Designing a minibinder for a ricin B lectin domain-containing protein

The target is a ricin B lectin domain-containing protein from Vairimorpha ceranae.

Target sequence: MLLVYINFSLQFYIKHFYDNLYIGGKVDVSDYTPVEPEGITERGDFQIEYNKDGLLLIKPKFGNKTWDIGDEWTLTYWRRHGEPNQLFYFDYLGPFTYAIKNRGKCLEYNSSTKRYIASKCNYTANQRFAFIRTLDEERSRTF

Starting binder: MKKISEDEYRIVYQKELSKGYKLIAIYFKSTKRASLVLLDKEGGLVFLIYGMKLEEALSKDEEDAKDYMQ

Backbone model:
Amino acid sequence: MLLVYINFSLQFYIKHFYDNLYIGGKVDVSDYTPVEPEGITERGDFQIEYNKDGLLLIKPKFGNKTWDIGDEWTLTYWRRHGEPNQLFYFDYLGPFTYAIKNRGKCLEYNSSTKRYIASKCNYTANQRFAFIRTLDEERSRTF
Amino acid sequence: MKKISEDEYRIVYQKELSKGYKLIAIYFKSTKRASLVLLDKEGGLVFLIYGMKLEEALSKDEEDAKDYMQ
Repeated sequence: MLLVYINFSLQFYIKHFYDNLYIGGKVDVSDYTPVEPEGITERGDFQIEYNKDGLLLIKPKFGNKTWDIGDEWTLTYWRRHGEPNQLFYFDYLGPFTYAIKNRGKCLEYNSSTKRYIASKCNYTANQRFAFIRTLDEERSRTF
Repeated sequence: MKKISEDEYRIVYQKELSKGYKLIAIYFKSTKRASLVLLDKEGGLVFLIYGMKLEEALSKDEEDAKDYMQ
């Protein structure tokens, strides 16, 4: 399928808007392991999979777990089941900027805890992300 | 755009752009909305825009994508 081809043929990194950190991607983890920020050398290489409604399952390429927003609204890795708390979409905010949404809330980076949570959308810097394929794309685009 | 595939849940449309880029509209039958995807010549994801009406997605062309193309 064309969508699977996109997920496996290319690098897909998610960079914070505010600082020079990326969303990290761990490939061999247990359920409820938190998703954490990383620098460029440890940045997550992600894949996306559409469900039947056009929402996304997001996981590290070759990873054993998918993104999950649980009862505490914290982004963790969890075994795949495809229920709404594992389904995301990207809200286009501008040429270089996306919100990442789950059930109407926005993914937000908290620099004090070094964790991602789902919060009410306010689209401040901590709720904005860029999709990066190469360093050349990063250098050619300004925030 | 040309329809290039269809299954029970979705219809995929595609348009070739210059420099090997592709615009792809993925229409989801359940929501009646499309995602617009721009791929580079290696098939790498350049952008993805969720929630467009199909007519809007199908109307996009190289002028709309040009600022993202290298």

All structures here are computed, and every effect on binding is a prediction untested by experiment.

Is this binder improved by Phe28Trp and Tyr50Gln? Its Phe28, on strand 3, rests against target Tyr50, Asp53 and Gly54, while its own Tyr50, on strand 5, meets target Leu55 and Tyr89. It appears so, greatly, and this design becomes the parent sequence. Trp28 adds target Lys52. Gln50 hydrogen-bonds to the backbone of target Gly54 and Phe90, and through its own backbone to Tyr89. These bonds may anchor the strand, though either substitution could explain the gain.

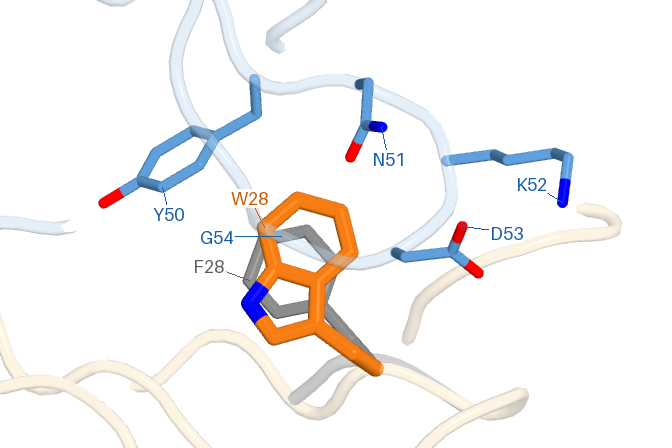
Phe28Trp beside target Tyr50 through Gly54, with the old side chain gray, the new one orange and target residues blue. In every panel, a dashed line is a polar contact in that particular model; only those that persist from model to model count as bonds in the text.

True or false: with Asp7Ile and Val46Ile, the binder no longer matches the parent sequence. Asp7 touches target Leu2, and Val46 grazes target Phe96 and Arg133. True; predicted binding is far weaker. No reliable bound structure emerges, leaving the cause unclear.

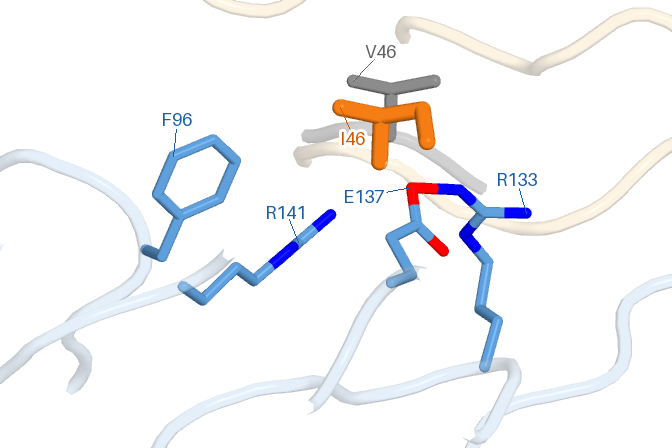
Val46Ile near target Phe96 and Arg133.

Would ordering Leu45Met with Gln50His give me a better binder? Leu45, in a loop, lies against target Phe8 and Phe12, and Gln50 bonds to the target backbone. No, a worse one is predicted. Met45 trades target Phe8 for Phe131. His50 still touches target Tyr89 but loses the hydrogen bonds, a likely cost.

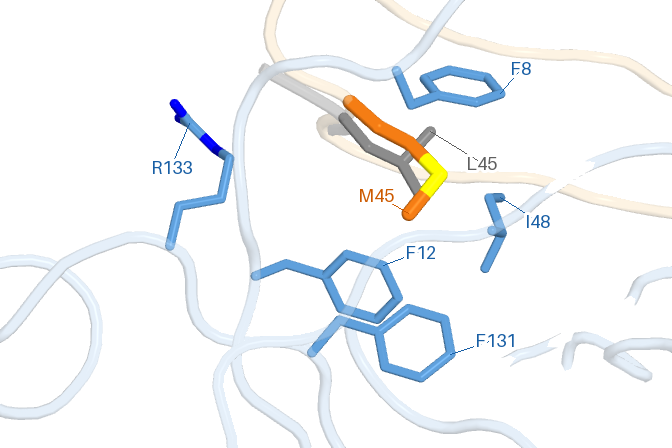
Leu45Met among target Phe8, Phe12 and Phe131.

Do Leu45Gln and Gln50Pro, at those same aromatic and backbone contacts, improve the binder? It appears not; predicted binding worsens sharply, with no dependable placement. Glutamine may be too polar for the target's rings, and proline lacks the backbone NH used in strand pairing.

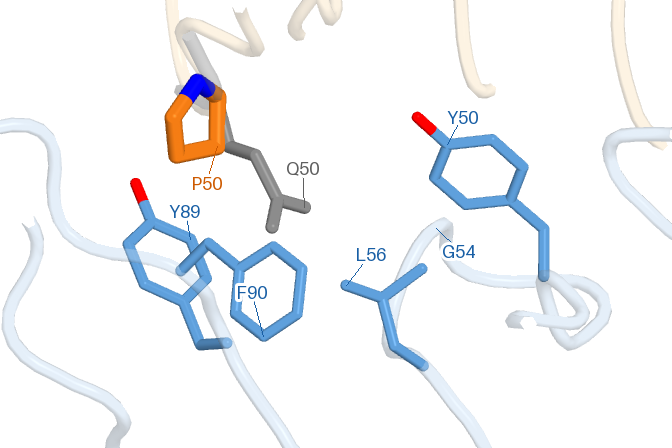
Gln50Pro, overlaid on the earlier pose, near target Gly54, Tyr89 and Phe90.

True or false: Asp7Glu with Leu48Phe weakens binding. Asp7 contacts target Leu2; Leu48, on strand 5, presses against target Phe90 and bonds through its backbone to Tyr98. True, and by a large predicted margin. The model finds no convincing complex, perhaps because phenylalanine crowds a space suited to leucine.

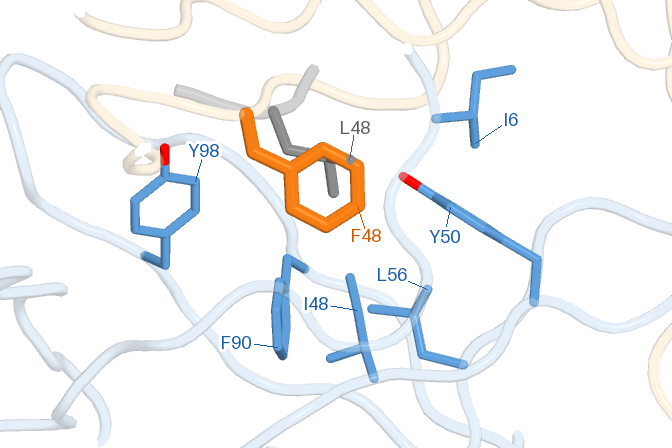
Leu48Phe near target Leu56, Phe90 and Tyr98.

Would Leu39Phe with Gly43Glu be a better order? Leu39, on strand 4, meets target Phe8, and the loop residue Gly43 skims target Phe8 and Ser9. No, the prediction is about equivalent, so the parent sequence stays. Phe39 has no stable contact and Glu43 only brushes target Gln11 and Arg133 through Leu135, suggesting that the Leu39 contact is dispensable.

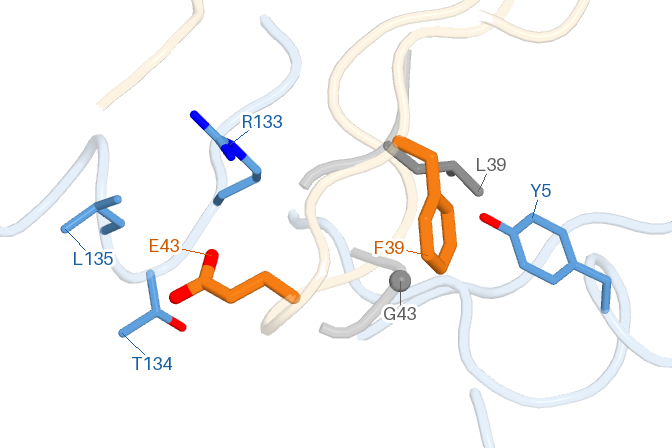
Gly43Glu and Leu39Phe, with the old binder overlaid on the new pose, near target Tyr5, Arg133, Thr134 and Leu135.

Is the binder improved by Glu6Leu and Glu42Asn? Glu6 grazes target Leu2, while Glu42 touches target Leu10 and bonds through its backbone to Ser9. It appears not; modeled binding falls steeply. Leu6 makes no lasting contact, and Asn42 only skims target Ser9. The binder shifts, parting its Tyr9 from target Lys52 and its Leu48 from target Phe90, which may outweigh the contacts gained elsewhere.

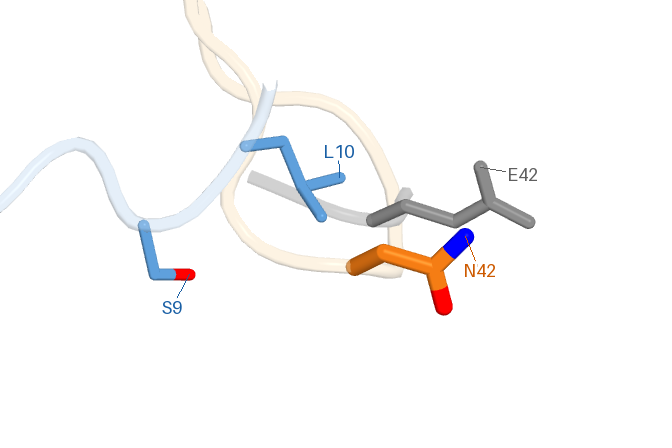
Glu42Asn beside target Ser9 and Leu10.

True or false: Arg10Met with Ile49Ala leaves a weaker binder. Arg10 lightly contacts target Leu3, Val4 and Tyr50 through Lys52; Ile49 lies against target Tyr92. True, it is predicted to bind less well. Met10 just reaches target Ile6, and Ala49 loses Tyr92, probably being too short to cover the ring.

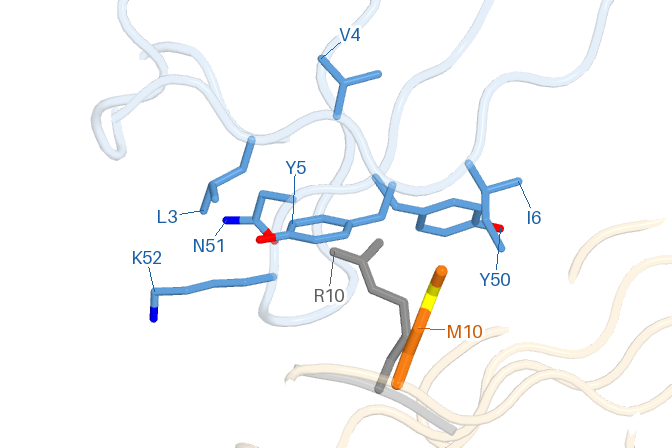
Arg10Met near target Leu3, Ile6 and Tyr50.

Would ordering Tyr9Asp with Gln50Asp give me a better binder? Tyr9 leans on target Lys52, and Gln50 bonds to the target backbone. No, a much worse one is expected, with no trustworthy bound position. Losing a ring against the lysine while placing a charge near backbone carbonyls could be responsible.

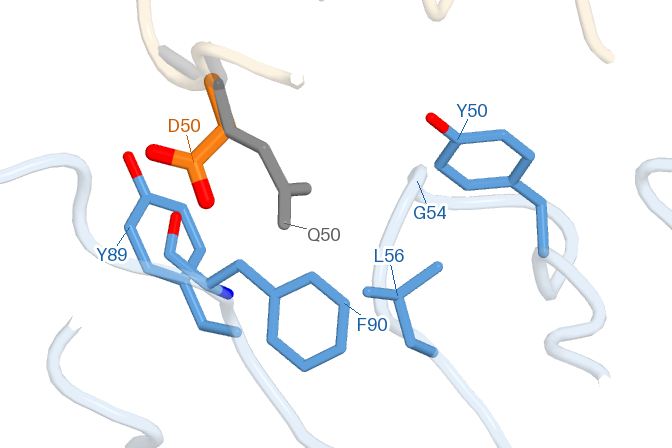
Gln50Asp, overlaid on the earlier pose, near target Gly54, Tyr89 and Phe90.

Does Gln50Asp improve the binder when paired with Arg10Gly, which replaces the arginine skimming target Leu3 and its surroundings? It appears not; predicted binding worsens. Gly10 has no stable contact. Asp50 bonds to target Tyr50 and the Phe90 backbone but loses the bonds to Gly54 and Tyr89. Because this design still docks, Tyr9Asp probably contributed to the previous, larger loss.

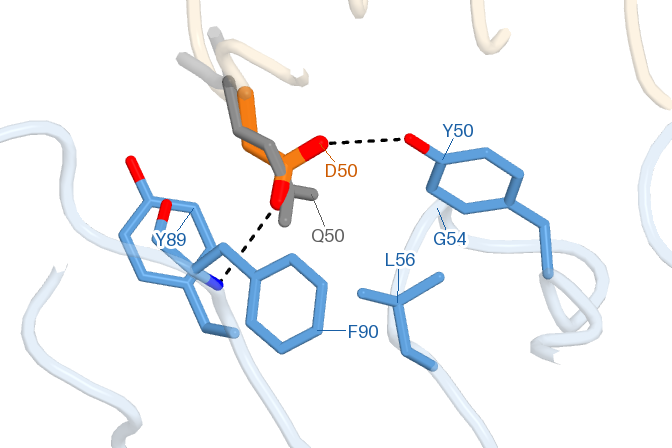
Gln50Asp among target Tyr50, Gly54, Tyr89 and Phe90.

True or false: Tyr9Phe with Gly43Arg lowers affinity. Tyr9 contacts target Lys52, and Gly43 grazes target Phe8 and Ser9. True, with a large predicted drop. Phe9 loses the lysine, and Arg43 merely brushes target Ser9 through Gln11. The binder moves and its Leu45 leaves target Phe8, so either substitution may disturb its seating.

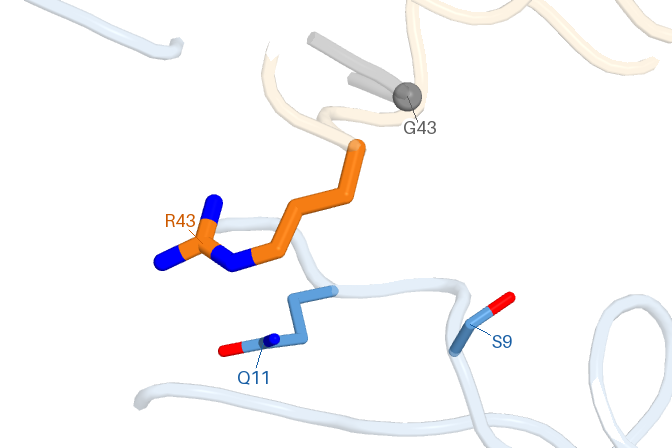
Gly43Arg near target Ser9 and Gln11.

Would ordering Glu6Gln with Glu42Asp get me further? Glu6 skims target Leu2, and Glu42 holds target Ser9 and Leu10. No, an equivalent binder is predicted, and the parent sequence stays. Neither new residue keeps a regular contact, so the old contacts seem to contribute little.

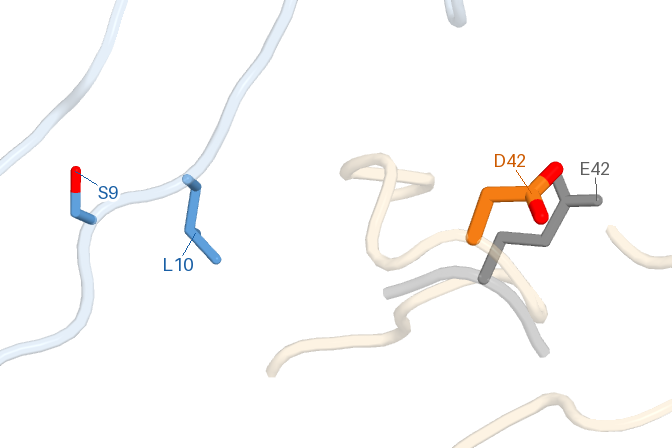
Glu42Asp near target Ser9 and Leu10.

Is the binder improved by Tyr9Trp and Ser35Asn? Tyr9 meets target Lys52, and Ser35, on strand 4, grazes target Tyr50. It appears not; modeled binding declines. Trp9 keeps target Lys52 and adds Leu2, while Asn35 brushes target Tyr50 and Gly54. These contacts do not explain the loss.

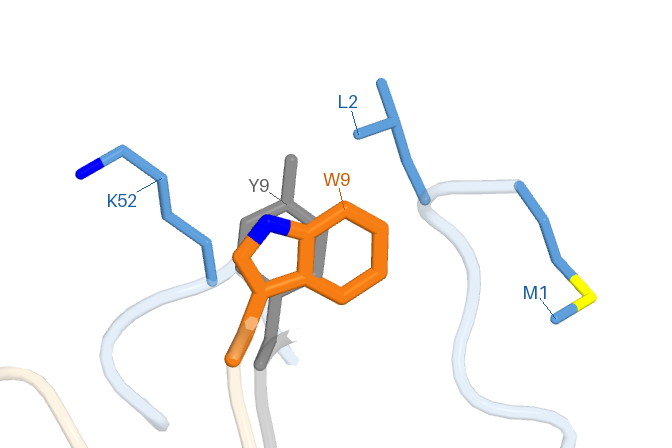
Tyr9Trp beside target Met1, Leu2 and Lys52.

True or false: with Val46Asp and Gln50Val, the binder falls behind the parent sequence. Val46 skims target Phe96 and Arg133, and Gln50 bonds to the target backbone. True, far behind in the prediction, with no credible complex. Valine's side chain cannot hydrogen-bond, and aspartate may sit poorly beside target Phe96.

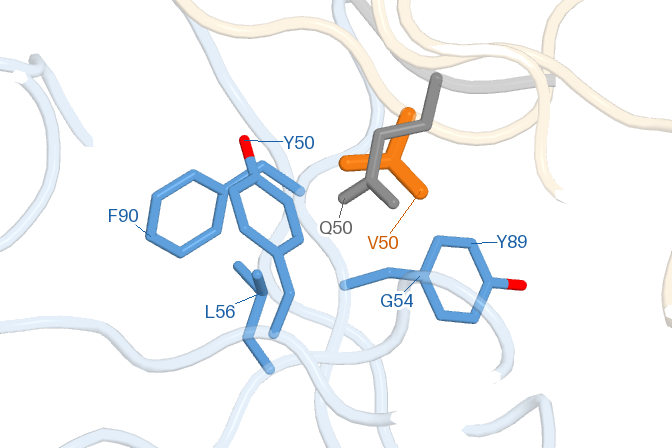
Gln50Val, overlaid on the earlier pose, near target Gly54, Tyr89 and Phe90.

Would ordering Tyr21Phe with Trp28Phe give me a better binder? Tyr21 has no consistent target contact, while Trp28 covers target Tyr50 and Lys52 through Gly54. Yes, a better one is predicted, and it becomes the parent sequence. Phe21 also stays clear, and Phe28 gives up target Lys52. Binder Thr31 now meets target Asp53 and binder Ser35 bonds to target Tyr50, perhaps because the smaller ring lets them settle closer. The reversal also points to Gln50 as the source of the first gain.

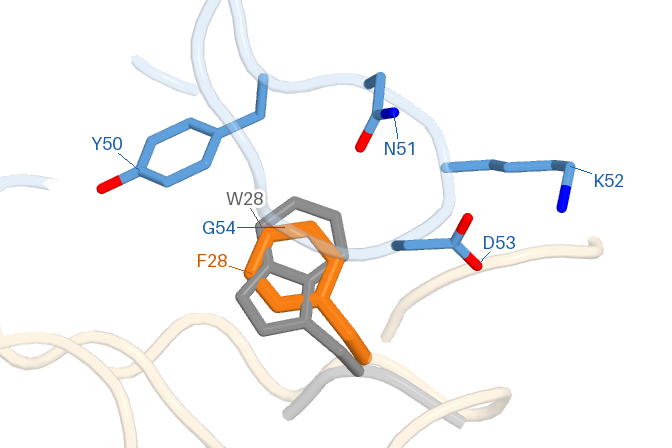
Trp28Phe beside target Tyr50 through Gly54.

Do Ser35Leu and Gly43Trp improve the binder? Ser35 hydrogen-bonds to target Tyr50, and Gly43 skims target Ser9 and Leu10. It appears not; predicted binding is much weaker. Leu35 touches the tyrosine but cannot form that bond, and Trp43 only grazes target Leu10. The binder shifts, possibly from the added bulk, and its Thr31 leaves target Asp53.

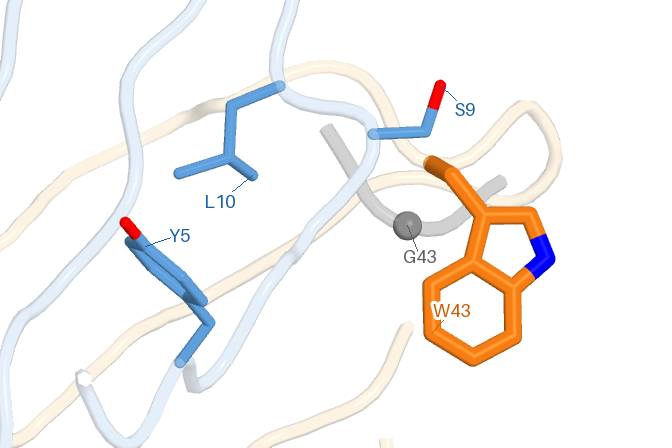
Gly43Trp near target Tyr5, Ser9 and Leu10.

True or false: Phe28Ile with Leu45Phe costs affinity. Phe28 covers target Tyr50, Asp53 and Gly54, and Leu45 touches target Phe12. True, and the predicted cost is large. Phe45 adds target Leu10 and Phe131, but Ile28 loses target Tyr50, suggesting that this ring contact matters more.

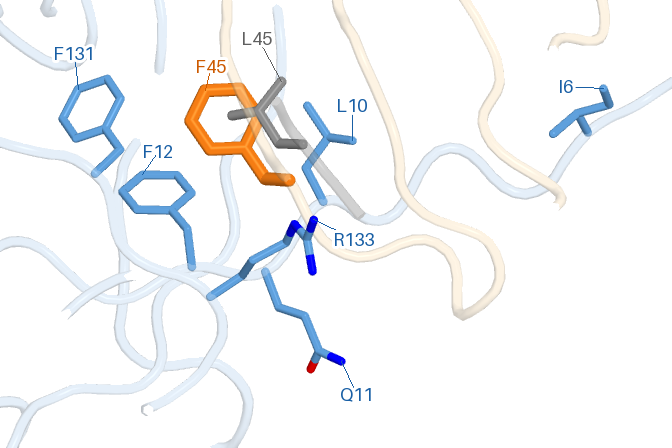
Leu45Phe among target Leu10, Phe12 and Phe131.

Would ordering Val37Pro with Phe47Leu give me a better binder? Val37, on strand 4, grazes target Tyr50, and Phe47, on strand 5, grazes target Tyr98. Yes, a better one is predicted, and both are kept. Pro37 settles against target Phe8, Leu47 against target Tyr92, and binder Leu45 reaches target Phe131. Closer nonpolar packing is a plausible reason, though neither substitution is tested alone.

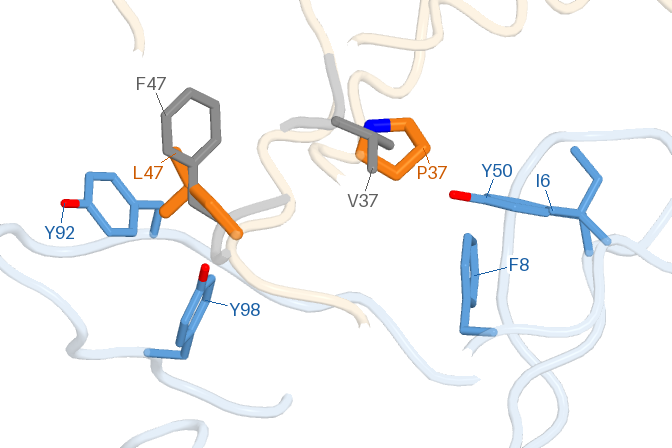
Val37Pro and Phe47Leu near target Phe8, Tyr50, Tyr92 and Tyr98.

This design is the best overall. It carries Tyr21Phe, Val37Pro, Phe47Leu and Tyr50Gln, and is predicted to bind far better than the start, with a confidently modeled interface.

Final binder: MKKISEDEYRIVYQKELSKGFKLIAIYFKSTKRASLPLLDKEGGLVLLIQGMKLEEALSKDEEDAKDYMQ

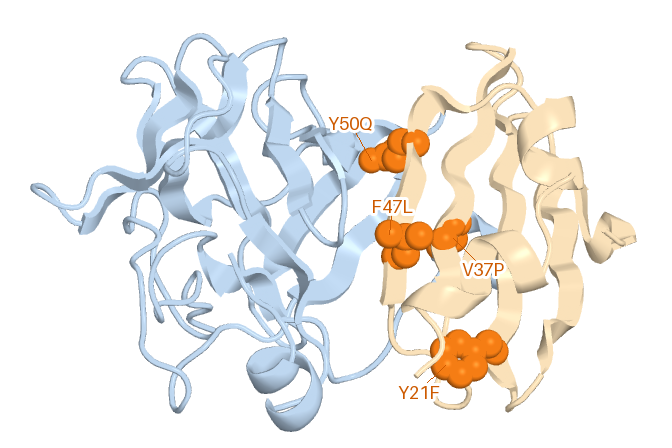
The final complex, with the target pale blue, the binder pale orange and side chains that differ from the start as orange spheres.

The predictions favor a binder whose strand 5 bonds to the target through Gln50 and the Leu48 backbone. Around it, they favor moderately sized nonpolar side chains against the target's rings: binder Pro37 at Phe8, Leu45 at Phe8, Phe12 and Phe131, Leu47 and Ile49 at Tyr92, and Leu48 at Phe90. Target Tyr50 appears to suit an aromatic residue at binder position 28 and a small hydrogen-bonding serine at 35. Binder Tyr9 covers target Lys52, while binder Ser30, Asp40 and Tyr68 supply polar links to target Asp53, Arg133 and Tyr92, respectively.

The predictions argue against replacing binder Gln50, Tyr9 or Leu45, enlarging Ser35 or Leu48, shortening Ile49, or putting arginine or tryptophan at 43. Since every design changes two residues, each of these preferences is an inference.